The surface that this 76-residue minibinder covered on its target, the PTS system fructose-like EIIB component 3 from Enterobacteriaceae, centred on one helix. That helix offered alanine, histidine, tyrosine and methionine side chains, followed by a charged stretch of glutamates and a lysine. Neighbouring loops and a second helix completed the site.

Target sequence: MAYLVAVTACVSGVAHTYMAAERLEKLCLLEKWGVSIETQGALGTENRLADEDIRRADVALLITDIELAGAERFEHCRYVQCSIYAFLREPQRVMSAVRKVLSAPQQTHLILE

Starting binder sequence: RSVDEVEDGRELLRIQREAFRRLYRFLPRRLRELLRRFFREVGEEFLFEEPRESRRRLFRRYPRVRDFFDDWLEFQ

Predicted starting complex, target first:
């Protein structure tokens, strides 16, 4: 069905980045979406997204409190961007925004505040 | 501690352990190793059954583990 790529990144990087990644995986399973998740934490980048996966993705979800390493990779994607806090506190609002961008007629960069 | 409190506490601990196991898969290797070292010393029940002051003293030796659990518990 749909395929999502995501990056989670946080200034503290101890648990929140990985909590967001785990929760997103669970929510994508419920949506029946494929997902690949890169984490950028204090200990470095894990599960770096392959360029081919970014190209074939229907949407990107950028869950971050910082400027992402390699943010230019998503310039030509549909994407939603939100903070770690927004995702962990209100995950359904973020998932609704992703659904909206997926169905939009044009390529959209949506930043949730 | 009453019989009801013992049973409720054991079920909550089981649920929290399962949630923790799911999160563990996403952690980088260095953090997983640190958590394993911590749990080897103190046991998993420590976090959910020990008095708060004893937990605070132990977390002084493991400040990154304390920060991890503070982050995790914030959203539980």
């Amino acid at each position: 069905m749909a395929y999502l790529v995501a990056v989670t990144a946080c200034v503290s990087g101890v648990a929140h980045t990985y909590m967001a990644a785990e929760r997103l995986e669970k929510l994508c399973l419920l949506e029946k979406w494929g997902v690949s998740i890169e984490t950028q934490g204090a200990l470095g980048t894990e599960n770096r997204l392959a360029d081919e996966d970014i190209r074939r993705a229907d949407v990107a979800l950028l869950i971050t409190d910082i400027e992402l390493a390699g943010a230019e990779r998503f310039e030509h994607c549909r994407y939603v961007q939100c903070s770690i806090y927004a995702f962990l506190r209100e995950p359904q609002r973020v998932m609704s925004a992703v659904r909206k961008v997926l169905s939009a007629p044009q390529q959209t960069h949506l930043i949730l505040e | 501690r009453s019989v009801d409190e013992v049973e409720d506490g054991r079920e909550l601990l089981r649920i929290q352990r399962e949630a923790f196991r799911r999160l563990y898969r996403f952690l980088p290797r260095r953090l997983r190793e640190l958590l394993r070292r911590f749990f080897r010393e103190v046991g998993e029940e420590f976090l959910f059954e020990e008095p708060r002051e004893s937990r605070r003293r132990l977390f002084r030796r493991y400040p990154r583990v304390r920060d991890f659990f503070d982050d995790w518990l914030e959203f539980q």

In the starting design, binder helix 1 and the loop after it lay across target Y18, M19, A21, E22 and E25, reaching L43 and E46. Binder helix 5 covered target V14, A15, H16 and M19 and extended to Y85, L88 and R89. All structures and mutation effects were inferred from computational predictions, with nothing measured. Each step made one mutation in the best design so far, called the template.

## Step 1: F26R

F26R in the binder was expected to lower affinity for the target sharply. In helix 1, F26 had rested against target A21, E22 and E25, whereas the mutant could not be placed reliably. Arginine might seem a natural partner for glutamates, but their side chains also have nonpolar stems. The ring probably used these and the alanine as a packing surface. The starting design remained the template.

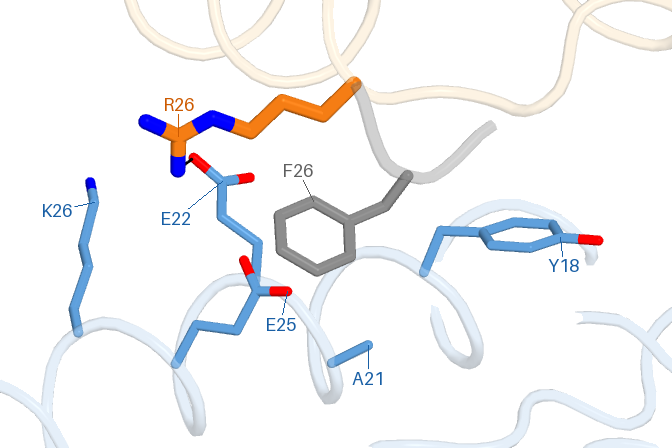
F26R near target Y18, A21, E22, E25 and K26, with the old side chain in gray, the new one in orange and target residues in blue. Only one of the repeated predictions is pictured each time, with dashes for its possible hydrogen bonds; the text follows the consensus of the predictions, so the two can differ.

## Step 2: E74W

The binder carrying E74W was predicted to underperform the template in binding the target. From helix 5, E74 had made a hydrogen bond to target H16 and a salt bridge with target R89. No dependable arrangement emerged for the mutant. A bulky, uncharged indole cannot form that salt bridge and presumably suited this polar spot less well, so E74 stayed.

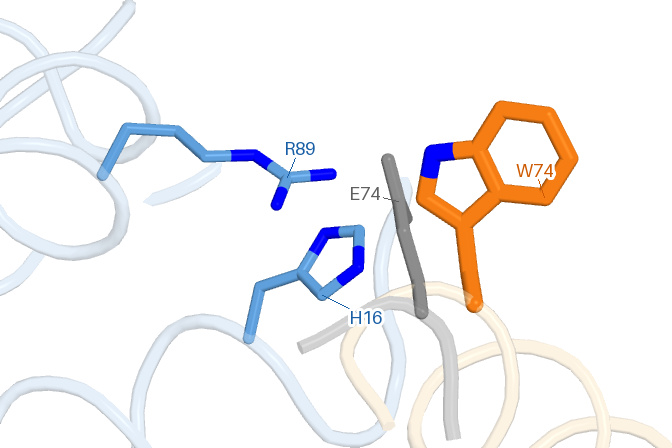
E74W beside target H16 and R89.

## Step 3: F75E

Here F75E greatly lowered predicted binding. F75, also in helix 5, had nestled among target H16, M19, Y85, L88 and R89, spanning both helices of the site. With glutamate, the binder's position became uncertain. Burying a carboxylate is costly, and any attraction to target R89 apparently could not repay the loss of the ring. The mutation was dropped.

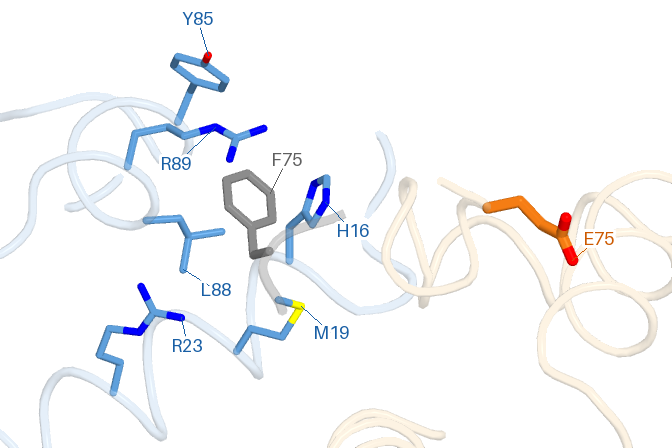
F75E laid onto the earlier design's pose, among target H16, M19, R23, Y85, L88 and R89.

## Step 4: R22Y

R22Y was expected to lower affinity for the target. Binder R22, in helix 1, had leaned on target E22 and formed a salt bridge with it, while lying near the like charge of target K26. Tyrosine removed both attraction and repulsion, and yielded no trustworthy complex. Its large, rigid ring may have fitted this charged edge poorly, although size and charge effects could not be separated. The template was unchanged.

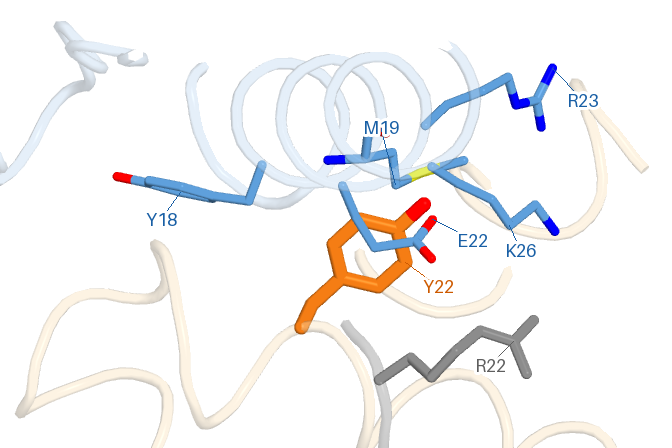
R22Y superimposed on the earlier design's pose, near target Y18, M19, E22, R23 and K26.

## Step 5: R36E

With R36E, the binder far outperformed the template in predicted binding. Neither residue at this helix 2 position made a lasting contact with the target. Elsewhere, binder L23 shifted from target Y18 to E22, and binder L31 gained packing against Y18.

The benefit therefore seemed indirect. Position 36 lay about a helical turn from binder R32 and R40, so glutamate may have replaced internal repulsion with attraction and steadied the fold. The R36E design became the template.

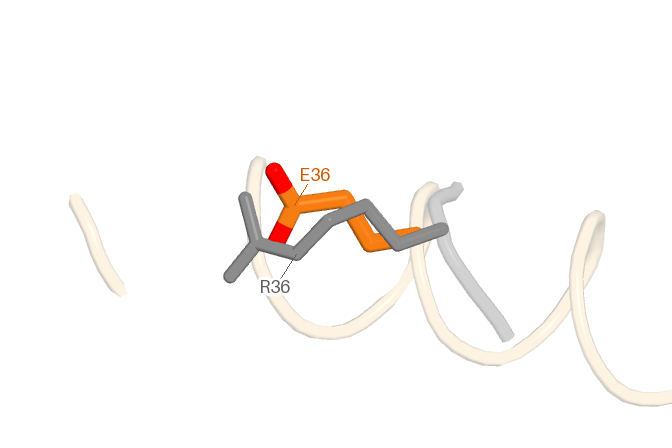
R36E, with no target residue close enough to be drawn.

## Step 6: Q16M

Here Q16M raised predicted binding. Position 16, in helix 1, had no steady partner on the target before or after, but binder F26 gained a contact with target Y18. Methionine is more hydrophobic than glutamine and sits well in helices, so it may have improved the binder's own packing, though the contacts did not establish this. The template now carried Q16M/R36E.

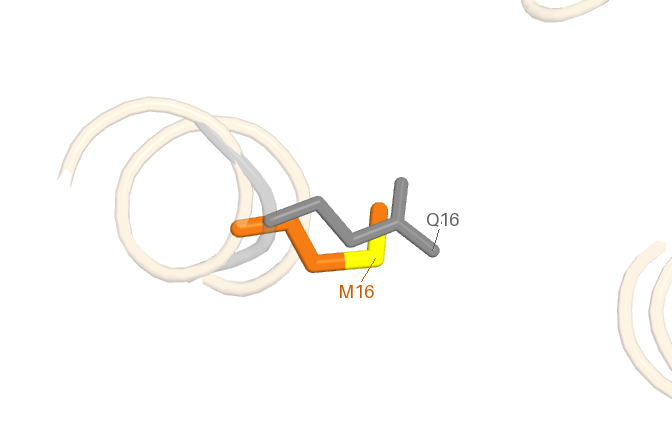
Q16M, with no target residue within drawing range.

## Step 7: R25N

R25N was expected to leave affinity for the target essentially intact. The salt bridge from R25 in binder helix 1 to target E25 disappeared, and the shorter asparagine found no regular partner. Binder E74 meanwhile gained a backbone hydrogen bond to target R89. Either this compensated or the bridge was worth little, as is common where water competes for charges. The template kept R25.

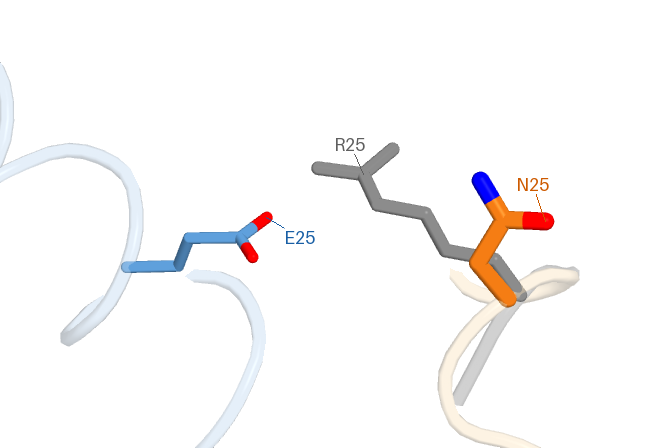
R25N next to target E25.

## Step 8: R22H

The R22H binder roughly matched the template in predicted binding and was not adopted. Arginine had paired with target E22 close to target K26, whereas histidine only grazed both. The salt bridge thus appeared dispensable, perhaps because the nearby repulsion went with it. This suggested that bulk had been tyrosine's problem in step 4, although that step used an earlier template.

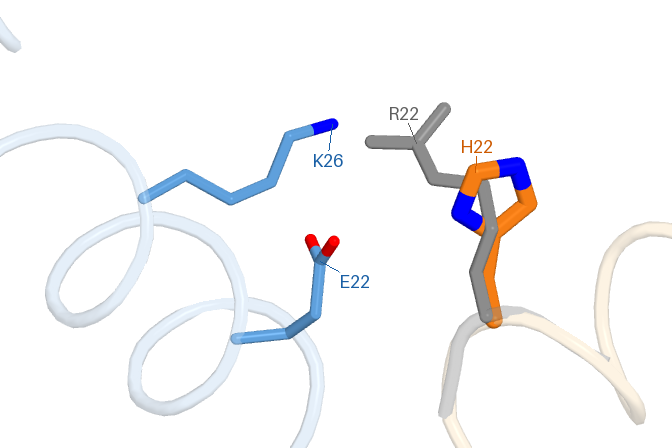
R22H alongside target E22 and K26.

## Step 9: D71H

Here D71H lowered computed binding. In helix 5, D71 had sat against target G13, A15 and H16 and hydrogen-bonded to the backbone of V14 and A15. Histidine retained only the packing with G13 and H16. A small carboxylate is well suited to the free backbone NH groups where a helix begins, as the target's did here, and losing those bonds probably explained the decline. D71 was retained.

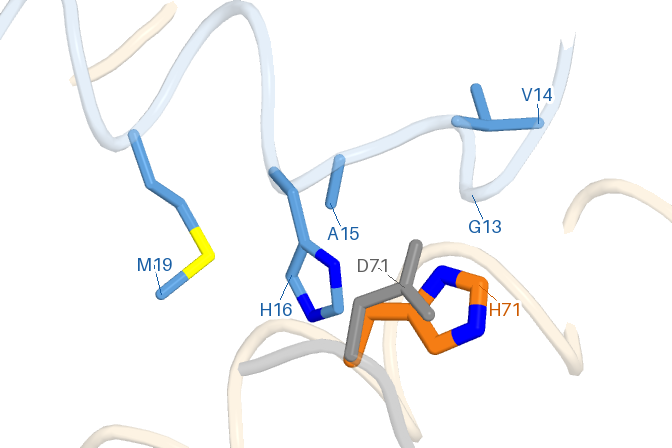
D71H near target G13, V14, A15, H16 and M19.

## Step 10: G9Y

G9Y was expected to leave affinity about where it was. Neither glycine nor tyrosine at this early position in binder helix 1 engaged the target consistently. Even a large increase in size apparently mattered little away from the interface, and the mutation was not carried forward.

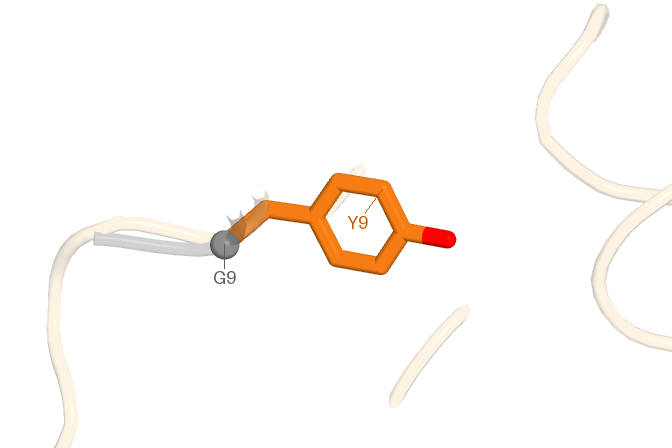
G9Y, with no target residue near enough to appear.

## Step 11: L23P

The binder with L23P fell short of the template in predicted binding. L23 had packed against target M19 and E22, while proline met target Y18 instead. New contacts from binder R22 to target E22 and binder F26 to target I37 did not make up the difference. Proline probably filled leucine's space poorly and, lacking a backbone NH, may also have strained helix 1. Leucine stayed.

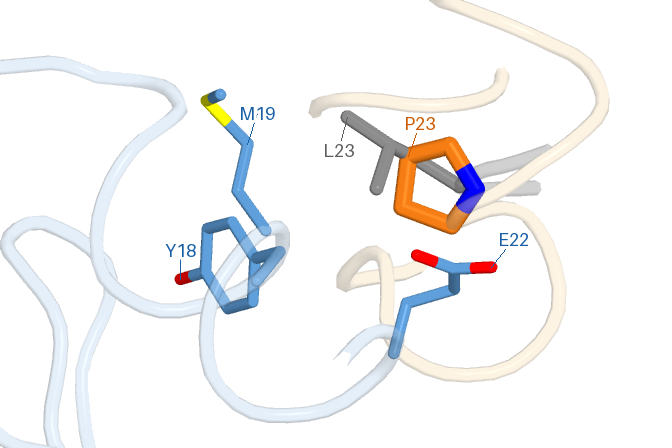
L23P beside target Y18, M19 and E22.

## Step 12: R64L

Here R64L kept predicted binding steady. In helix 5, arginine had only brushed target V14, whereas leucine settled against it, and binder R22 added packing with target E22. Leucine against valine is a reasonable hydrophobic match, but this peripheral contact seemed to add little. The template stood.

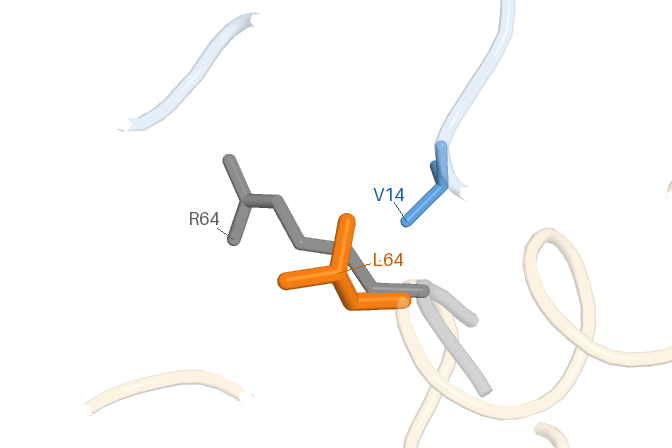
R64L next to target V14.

## Step 13: L23Y

L23Y was expected to lower affinity severely. Tyrosine still reached from helix 1 to target M19 and E22, as leucine had, but binder F26 lost its contact with target Y18. The larger ring may have crowded the interface and displaced its neighbour, although so modest a change in contacts did not fully explain so large a drop. It was discarded.

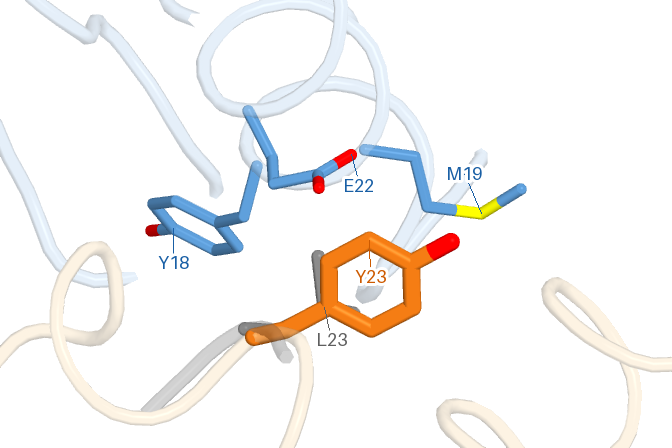
L23Y facing target Y18, M19 and E22.

## Step 14: L23W

Carrying L23W, the binder fell far below the template in modelled binding. Tryptophan added target A15 and Y18 to leucine's partners, M19 and E22. Binder R25 and F26 gained backbone hydrogen bonds to target N47 and T39 respectively, and F26 met target I37.

However, binder F26 left target Y18, binder L31 left target V14, and binder E74 lost its hydrogen bond to target H16. The indole seemingly forced the binder to reseat itself, so the new contacts probably reflected a poorer fit. The template kept L23.

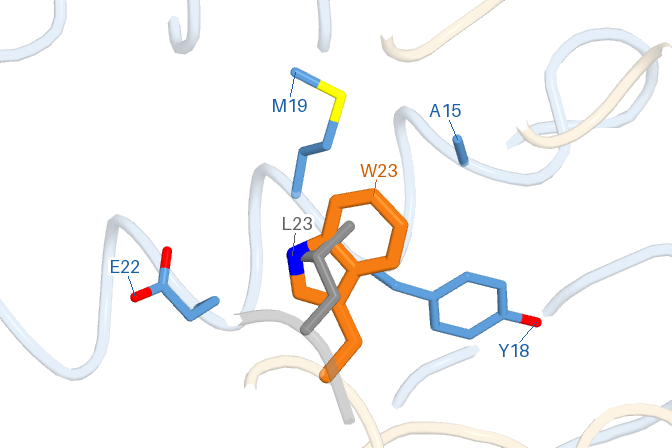
L23W among target A15, Y18, M19 and E22.

## Step 15: F46R

Here F46R left computed binding about the same. Position 46, in helix 3, held no stable contact with the target in either form, and the one interface gain was packing between binder R22 and target E22. The modelled complex apparently did not depend on this phenylalanine, but the mutation was not kept.

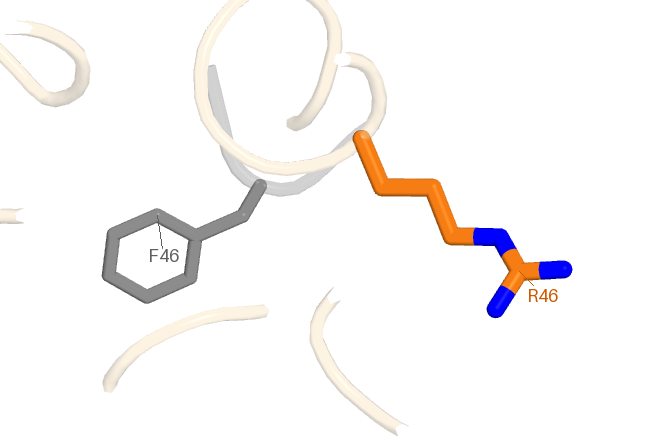
F46R with the old binder laid onto the new pose and no target residue close enough to draw.

## Step 16: R64A

R64A was expected to preserve affinity for the target. Alanine, like arginine, only skimmed target V14 from helix 5, and binder R22 again picked up packing with target E22. Since arginine, leucine and alanine all fared alike, the side chain at position 64 seemed to contribute little. The template did not change.

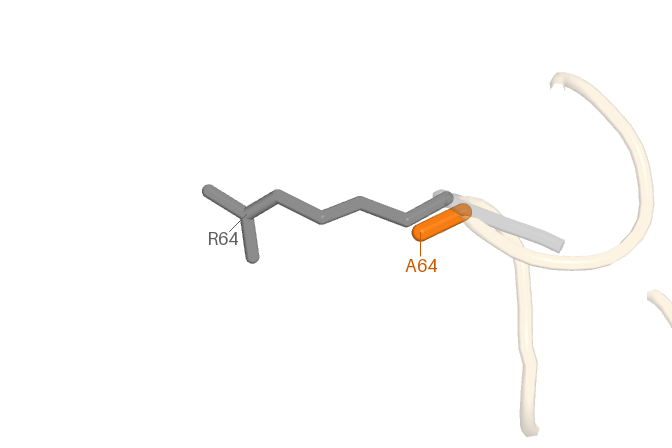
R64A near target V14.

## Step 17: L23R

The L23R binder was predicted to underperform the template by a wide margin and was set aside. Where leucine had lain against target M19 and E22, arginine left the complex without a reliable arrangement. The chance of pairing with that glutamate apparently did not offset putting a long, charged side chain into a snug packing site. All four replacements at this helix 1 position pointed to a need for leucine's size and shape.

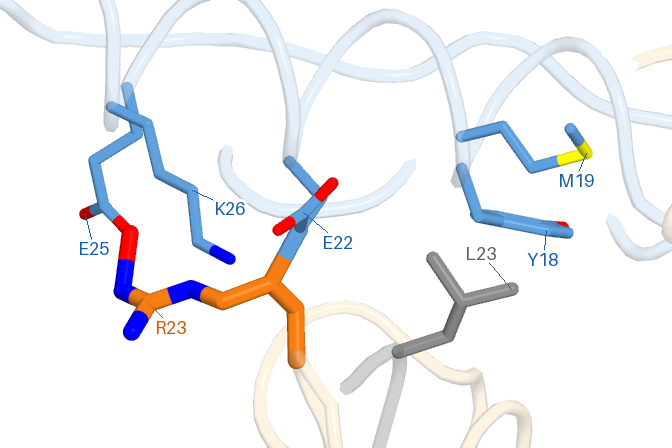
L23R near target Y18, M19, E22, E25 and K26.

## Step 18: L31I

Here L31I held predicted binding level. In helix 2, leucine had touched target V14 and Y18; isoleucine kept Y18 and exchanged V14 for target L43. Binder R22 also gained packing with target E22. One hydrophobic contact seemed to substitute for another, and L31 remained in the template.

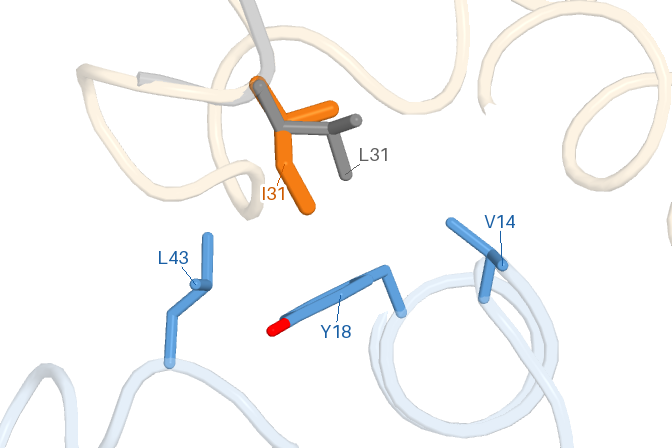
L31I among target V14, Y18 and L43.

## The resulting design

The best design was Q16M/R36E, predicted to bind far better than the start and modelled with a confidently placed interface.

Final binder sequence: RSVDEVEDGRELLRIMREAFRRLYRFLPRRLRELLERFFREVGEEFLFEEPRESRRRLFRRYPRVRDFFDDWLEFQ

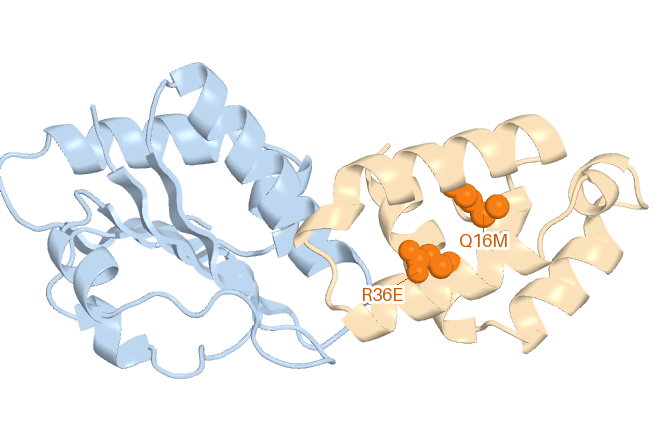
The whole final complex, with the target in pale blue, the binder in pale orange and the Q16M/R36E side chains as orange spheres.

## What the target wanted from a binder

The predictions favored hydrophobic anchors at three binder positions: F26 against target Y18, A21, E22 and E25; L23 against target M19 and E22; and F75 among target H16, M19, Y85, L88 and R89. Beside these they favored acidic side chains, with binder D71 bonding to the target backbone at V14 and A15, and binder E74 to target H16.

Binder position 31 accepted either leucine or isoleucine, position 22 tolerated histidine, and positions 25 and 64 did not need arginine. Binder L27, P28, R30, D67, F68 and W72 also touched the target but were never varied. Both predicted gains, methionine at 16 and glutamate at 36, came from outside the contact surface, possibly by supporting the helices that presented the anchors.

The predictions disfavored charged replacements at the anchors, proline or large aromatic rings at binder position 23, tyrosine at 22, histidine at 71 and tryptophan at 74. Overall, they favored keeping well-fitted anchors and their acidic neighbours while adjusting the scaffold behind them.